Student: The target is an ACT domain-containing protein from Planctomycetota.

Target sequence: MRIVKQLAVFLENQPGALLRVTEDLAKNSINILALAVSDTVDHAVVRLVVDEPKKATHLLGEAGVLVVENDLVEVNVANDPGQLTRICKTLETIGSNIEYAYGSAPKDGNSLIYLRIKDAESVLEKLKNEDF

Starting nanobody: QVQLQESGGGLVQAGGSLRLSCAASGSTGAFQIMGWYRQAPGKLRELVAAINLDGSTNYADSVKGRFTISRDNAKNTVYLQMNSLKAEDTAVYYCNAIGEINGREYLYWGQGTQVTVSS

Tutor: Every structure and binding outcome we discuss is computed by a model, not measured.

Student: Numbering each chain sequentially, what does Tyr106 to Ser do in the nanobody's CDR3?

Tutor: It is predicted to bind worse than the starting design, our reference. The model can no longer place the nanobody with confidence. Tyr106 has no lasting contact with the target, so contacts don't explain this.

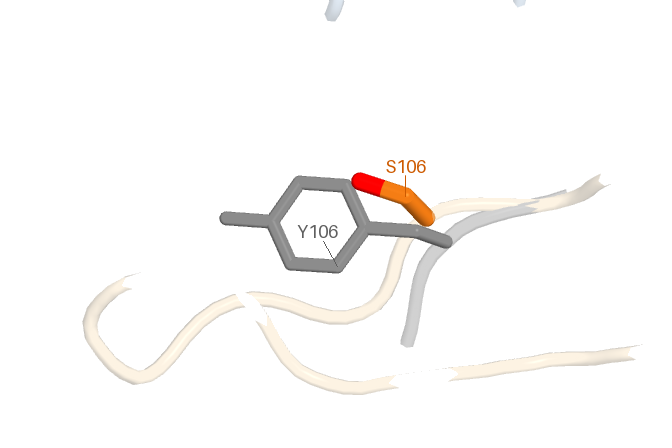
Tyr106 to Ser, with no target residue close enough to draw; close-ups show old side chains gray, new ones orange and target residues blue. Here and below, any dashes link polar atoms that lie close in one sampled model; a bond that most other predictions lack is treated as absent in the text.

Student: And Tyr106 to Glu?

Tutor: Predicted binding is about unchanged, so the reference stays. Like tyrosine, Glu106 makes no lasting target contact, though framework Leu44 now meets the target's Gln14.

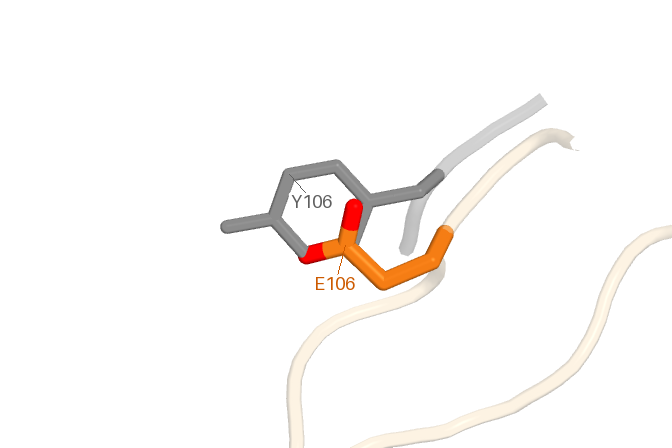
Tyr106 to Glu, with no target residue close enough to draw.

Student: What about Gln32 to Trp, in CDR1?

Tutor: That is expected to hurt. Gln32 only grazes the target's Val68, and with tryptophan the placement becomes uncertain. The large ring may not fit there.

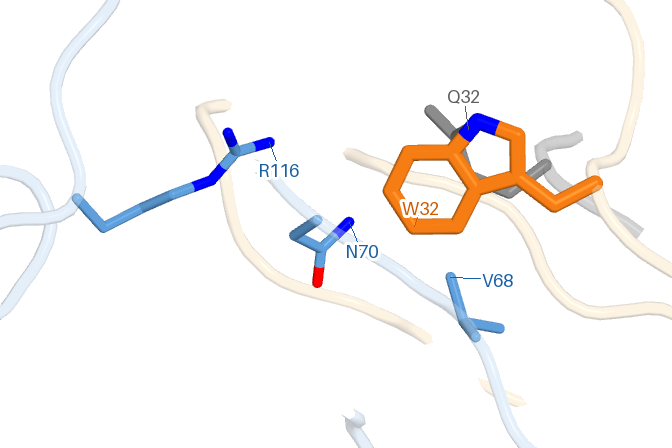
Gln32 to Trp, beside target Val68, Asn70 and Arg116.

Student: Glu105 to Pro, in CDR3?

Tutor: This design is less likely to bind, by the model, which finds no reliable arrangement. Glu105 rests against the target's Ala8 and Phe10, forms a salt bridge with Arg47 and hydrogen-bonds to Asn70. Proline offers no polar side chain and restricts the backbone, which may distort the loop.

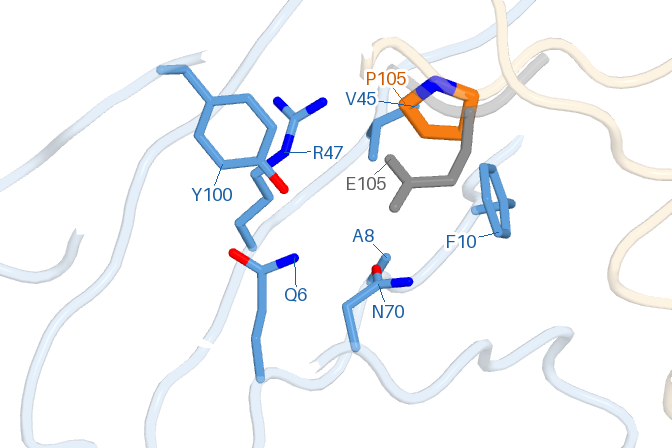
Glu105 to Pro, with target residues including Ala8, Phe10, Arg47 and Asn70.

Student: How does Ile98 to Leu fare, also in CDR3?

Tutor: It is predicted to bind worse. Ile98 sits against a hydrophobic patch on the target, formed by Phe10, Leu66 and Val68. Leucine is the same size but branches differently, and leaves the complex poorly defined, which suggests that shape matters here.

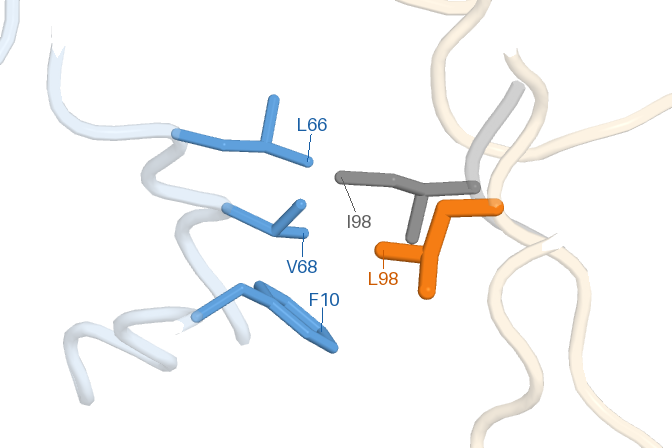
Ile98 to Leu, with target Phe10, Leu66 and Val68.

Student: Gly103 to Asn, further along that loop?

Tutor: The model expects much the same binding. Gly103 merely brushes the target, whereas Asn103 lies against its Glu99, Arg116 and Lys118 and makes a backbone hydrogen bond to Arg116. The nanobody's Arg104 also bonds to the backbone of target Glu99. These additions bring no clear gain, so glycine stays.

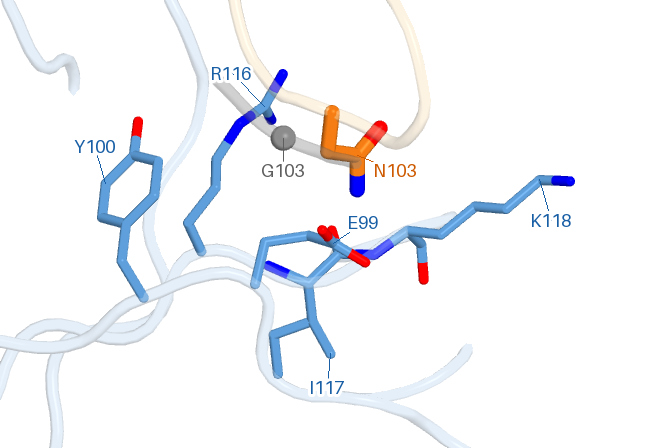
Gly103 to Asn, with target residues including Glu99, Arg116 and Lys118.

Student: And Gly103 to Asp?

Tutor: Aspartate is expected to hurt, and no dependable placement emerges. Since the similarly sized asparagine is tolerated, charge is the likely cause. The target's Glu99 may repel it, despite Arg116 and Lys118 nearby.

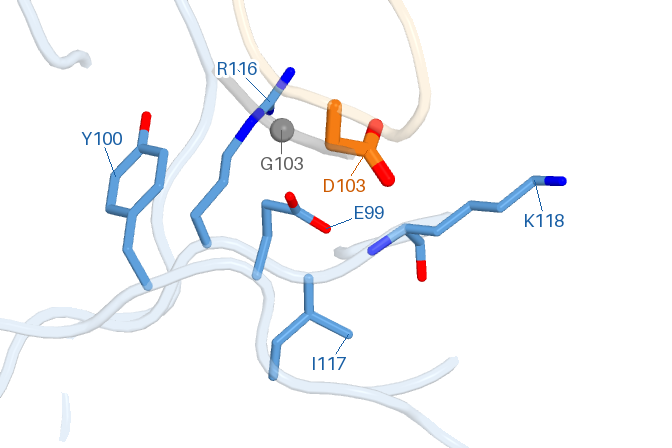
Gly103 to Asp, with target residues including Glu99, Arg116 and Lys118.

Student: What if Ile33 to Ala, Asn96 to Ser, Glu100 to Arg and Leu107 to Ile come together?

Tutor: The nanobody is predicted to bind worse, and its position becomes unclear. In the reference, Ile33 contacts target Val68, Asn96 skims Leu66, Glu100 forms a salt bridge with Arg116, and Leu107 touches Phe10, His43 and Leu66. Reversing the charge opposite Arg116 could be costly, but no single substitution can be blamed.

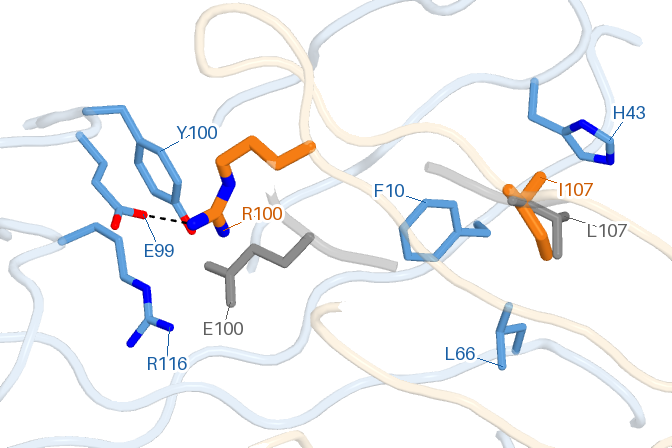
Leu107 to Ile and Glu100 to Arg, with target residues including Phe10, Leu66 and Arg116.

Student: How about Gln32 to Leu, Ile98 to Met, Asn102 to Lys and Tyr106 to Met?

Tutor: That set is less likely to bind, by the model, and yields no trustworthy complex. Of the original residues, only Ile98 has substantial target contact. Replacing it is a plausible cause, though the effects can't be separated.

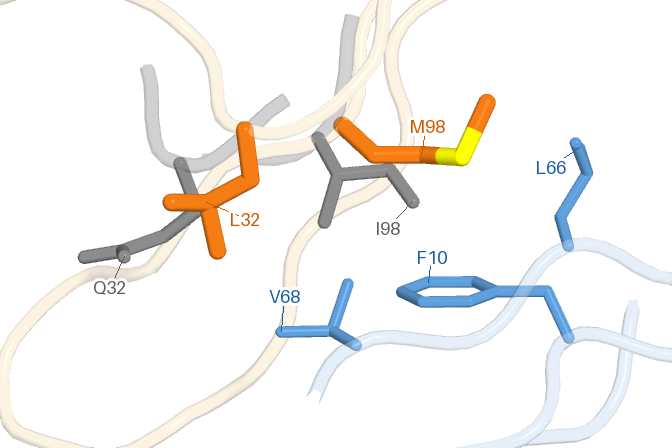
Ile98 to Met and Gln32 to Leu, with target Phe10, Leu66 and Val68.

Student: Asn102 to Gln alone, in CDR3?

Tutor: It makes little predicted difference. Both amides only graze the target's Glu99, so the starting design remains the reference.

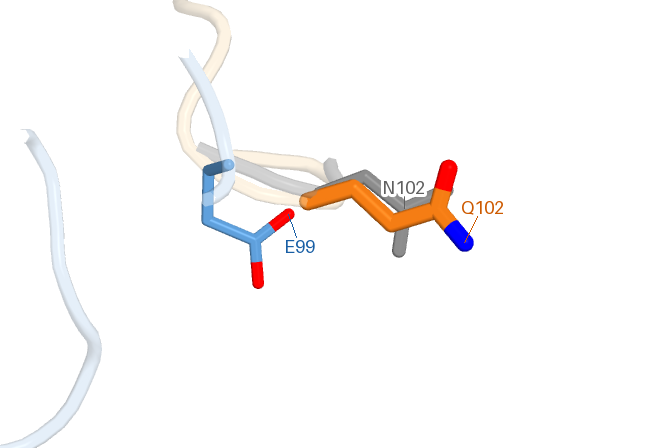
Asn102 to Gln, beside target Glu99.

Student: What does Glu105 to Asn do?

Tutor: It is predicted to bind better, and becomes the reference. Asn105 gives up glutamate's bonds to the target's Arg47 and Asn70, and rests on Phe10 and Val68. Meanwhile the nanobody's Gly103 backbone hydrogen-bonds to target Arg116, and Arg104 to the backbone of target Glu99. A shorter, neutral side chain may suit the edge of the hydrophobic patch and let the loop settle.

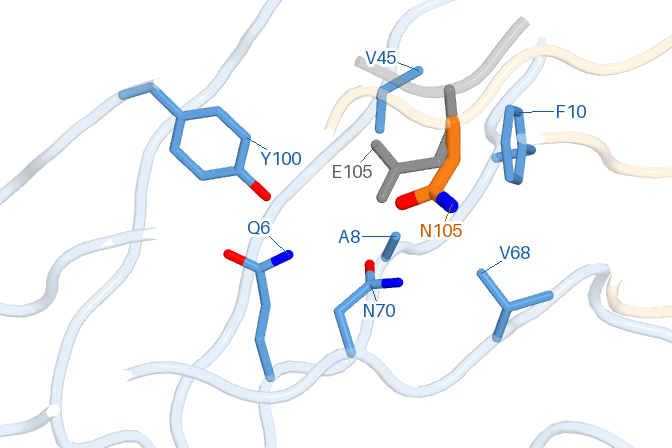
Glu105 to Asn, with target residues including Phe10, Val68 and Asn70.

Student: Ile33 to Leu, in CDR1?

Tutor: This is expected to help greatly, and it is carried forward. Either residue contacts the target's Val68, while Asn58 in CDR2 newly reaches target Glu62. Leucine's branching may seat the nanobody better, but the contacts hardly explain so large a gain.

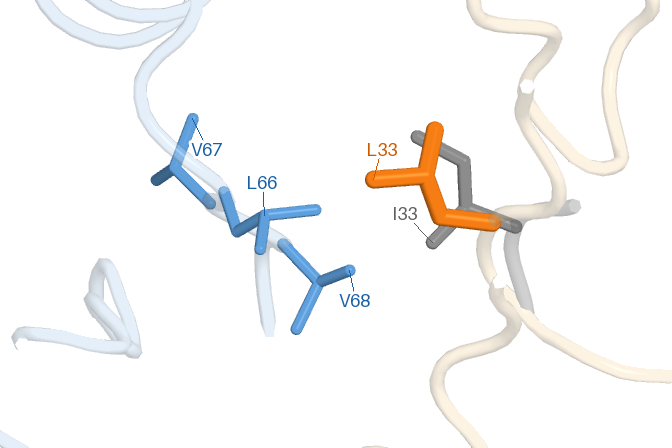
Ile33 to Leu, with target Leu66, Val67 and Val68.

Student: And Arg104 to Tyr, in CDR3?

Tutor: Predicted binding stays about level, so arginine remains. Arg104 forms a salt bridge with the target's Glu99 but also lies near its positive Arg47. Tyrosine keeps the contact with target Tyr100 and the hydrogen bond to Glu99's backbone. Losing an attraction and a repulsion together may cancel out.

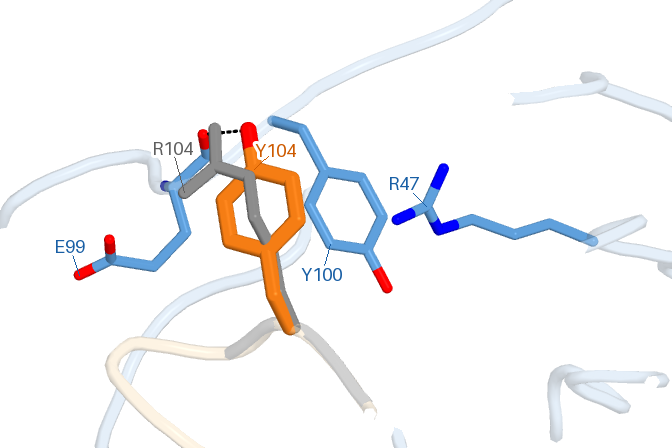
Arg104 to Tyr, with target Arg47, Glu99 and Tyr100.

Student: What about Asn52 to Tyr, in CDR2?

Tutor: The design is more likely to bind, by the model, and becomes the reference. Asn52 has no lasting target contact, whereas the longer tyrosine hydrogen-bonds to the backbone of target Val67. That extra reach probably accounts for the gain.

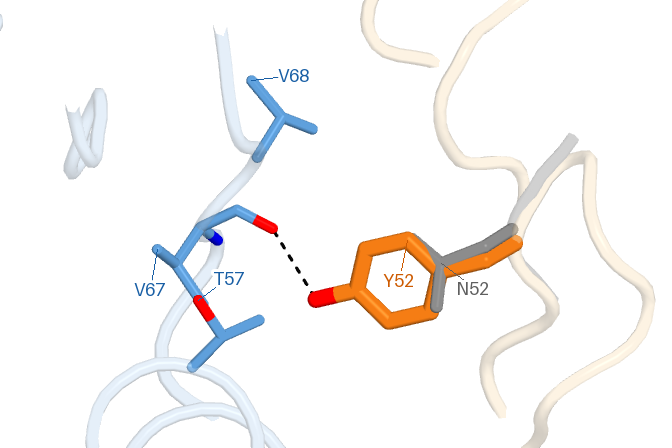
Asn52 to Tyr, with target Thr57, Val67 and Val68.

Student: Suppose we combine Gln32 to Leu, Tyr52 to His, Gly99 to Val and Gly103 to Leu?

Tutor: Together they are predicted to bind better, and all are carried forward. Leu32 keeps the contact with target Val68 but loses glutamine's hydrogen bond to the Glu69 backbone. His52 loses tyrosine's bond, only skimming target Thr57 and Val67, and Val99 makes no lasting contact. Leu103 keeps the backbone bond to target Arg116 and lies against Glu99, Arg116, Ile117 and Lys118.

Elsewhere, the nanobody's Asn58 and Tyr59 backbone hydrogen-bond to target Glu62, and its Lys64 forms a salt bridge there. Its Arg104 leaves target Tyr100, and Asn105 leaves Val68. No one substitution can take the credit.

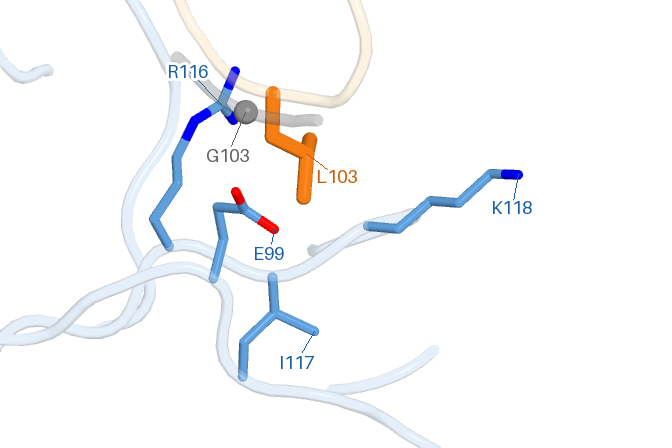
Gly103 to Leu, with target Glu99, Arg116, Ile117 and Lys118.

Student: What of Leu33 to Ile, Asp54 to Ser, Ile98 to Leu and Arg104 to Lys?

Tutor: They are expected to hurt badly, leaving no convincing placement. Serine can't keep Asp54's salt bridge with target Lys54, though lysine preserves the charge facing target Glu99. The other substitutions affect contacts with the hydrophobic patch. Earlier designs favor leucine at 33 and isoleucine at 98, so several losses may add up.

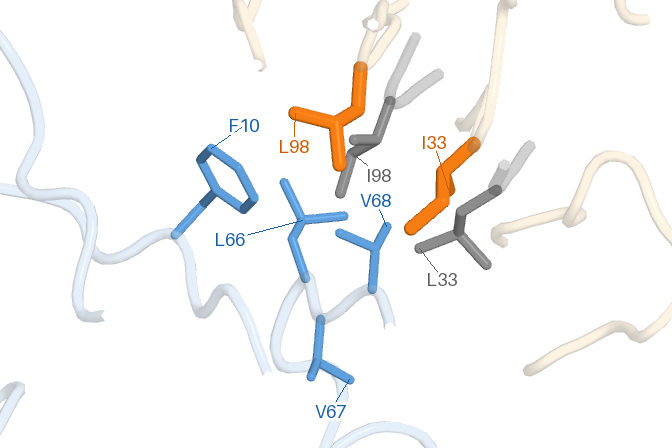
Ile98 to Leu and Leu33 to Ile, with target Phe10, Leu66, Val67 and Val68.

Student: And Ile98 to Tyr?

Tutor: It is predicted to bind far worse. Tyr98 still meets the target's Phe10 and Val68 but loses Leu66, which the nanobody's Leu33, Leu47 and Ala50 now touch. Its Tyr37 loses a hydrogen bond to the backbone of target Gly64, and its Asn58 and Tyr59 lose contacts with Glu62. The bulky ring seems to shift the interface.

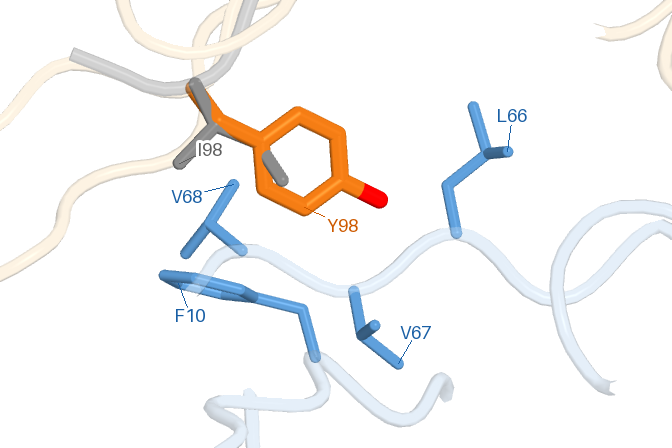
Ile98 to Tyr, with target Phe10, Leu66, Val67 and Val68.

Student: Which design comes out best overall?

Tutor: The one carrying Leu32, Leu33, His52, Val99, Leu103 and Asn105. It is predicted to bind far better than the start, with a confidently modelled interface.

Final nanobody: QVQLQESGGGLVQAGGSLRLSCAASGSTGAFLLMGWYRQAPGKLRELVAAIHLDGSTNYADSVKGRFTISRDNAKNTVYLQMNSLKAEDTAVYYCNAIVEINLRNYLYWGQGTQVTVSS

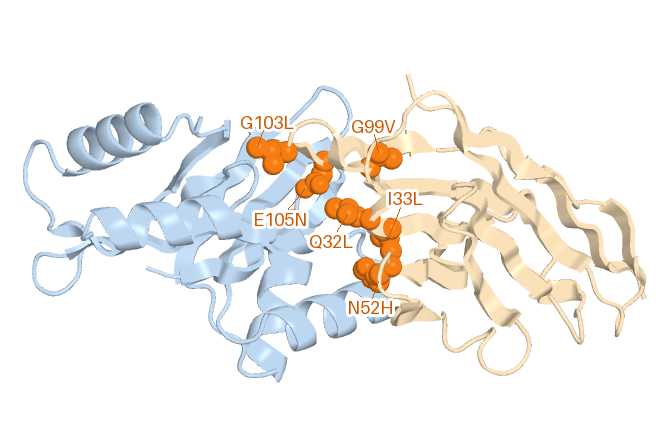
The final complex, with the target pale blue, the nanobody pale orange and side chains differing from the start as orange spheres.

Student: So what does this target want from a binder?

Tutor: The predictions favor well-fitted aliphatic side chains over the target's Phe10, Leu66 and Val68. Isoleucine at nanobody position 98 and leucine at 33 have the clearest support, with Leu32 and Leu107 alongside. At 105 they prefer neutral asparagine, which in the final design touches target Phe10 and hydrogen-bonds to Asn70.

Around that core, the best design pairs its Asp54 with target Lys54, Glu100 with Arg116, and Arg104 with Glu99, although tyrosine serves about equally at 104. Its Asn58, Tyr59 and Lys64 hold target Glu62, its Tyr37 bonds to the Gly64 backbone, and its Leu103 backbone bonds to Arg116.

In the nanobody, the predictions argue against leucine or tyrosine at 98, tryptophan at 32, aspartate at 103, proline at 105 and serine at 106.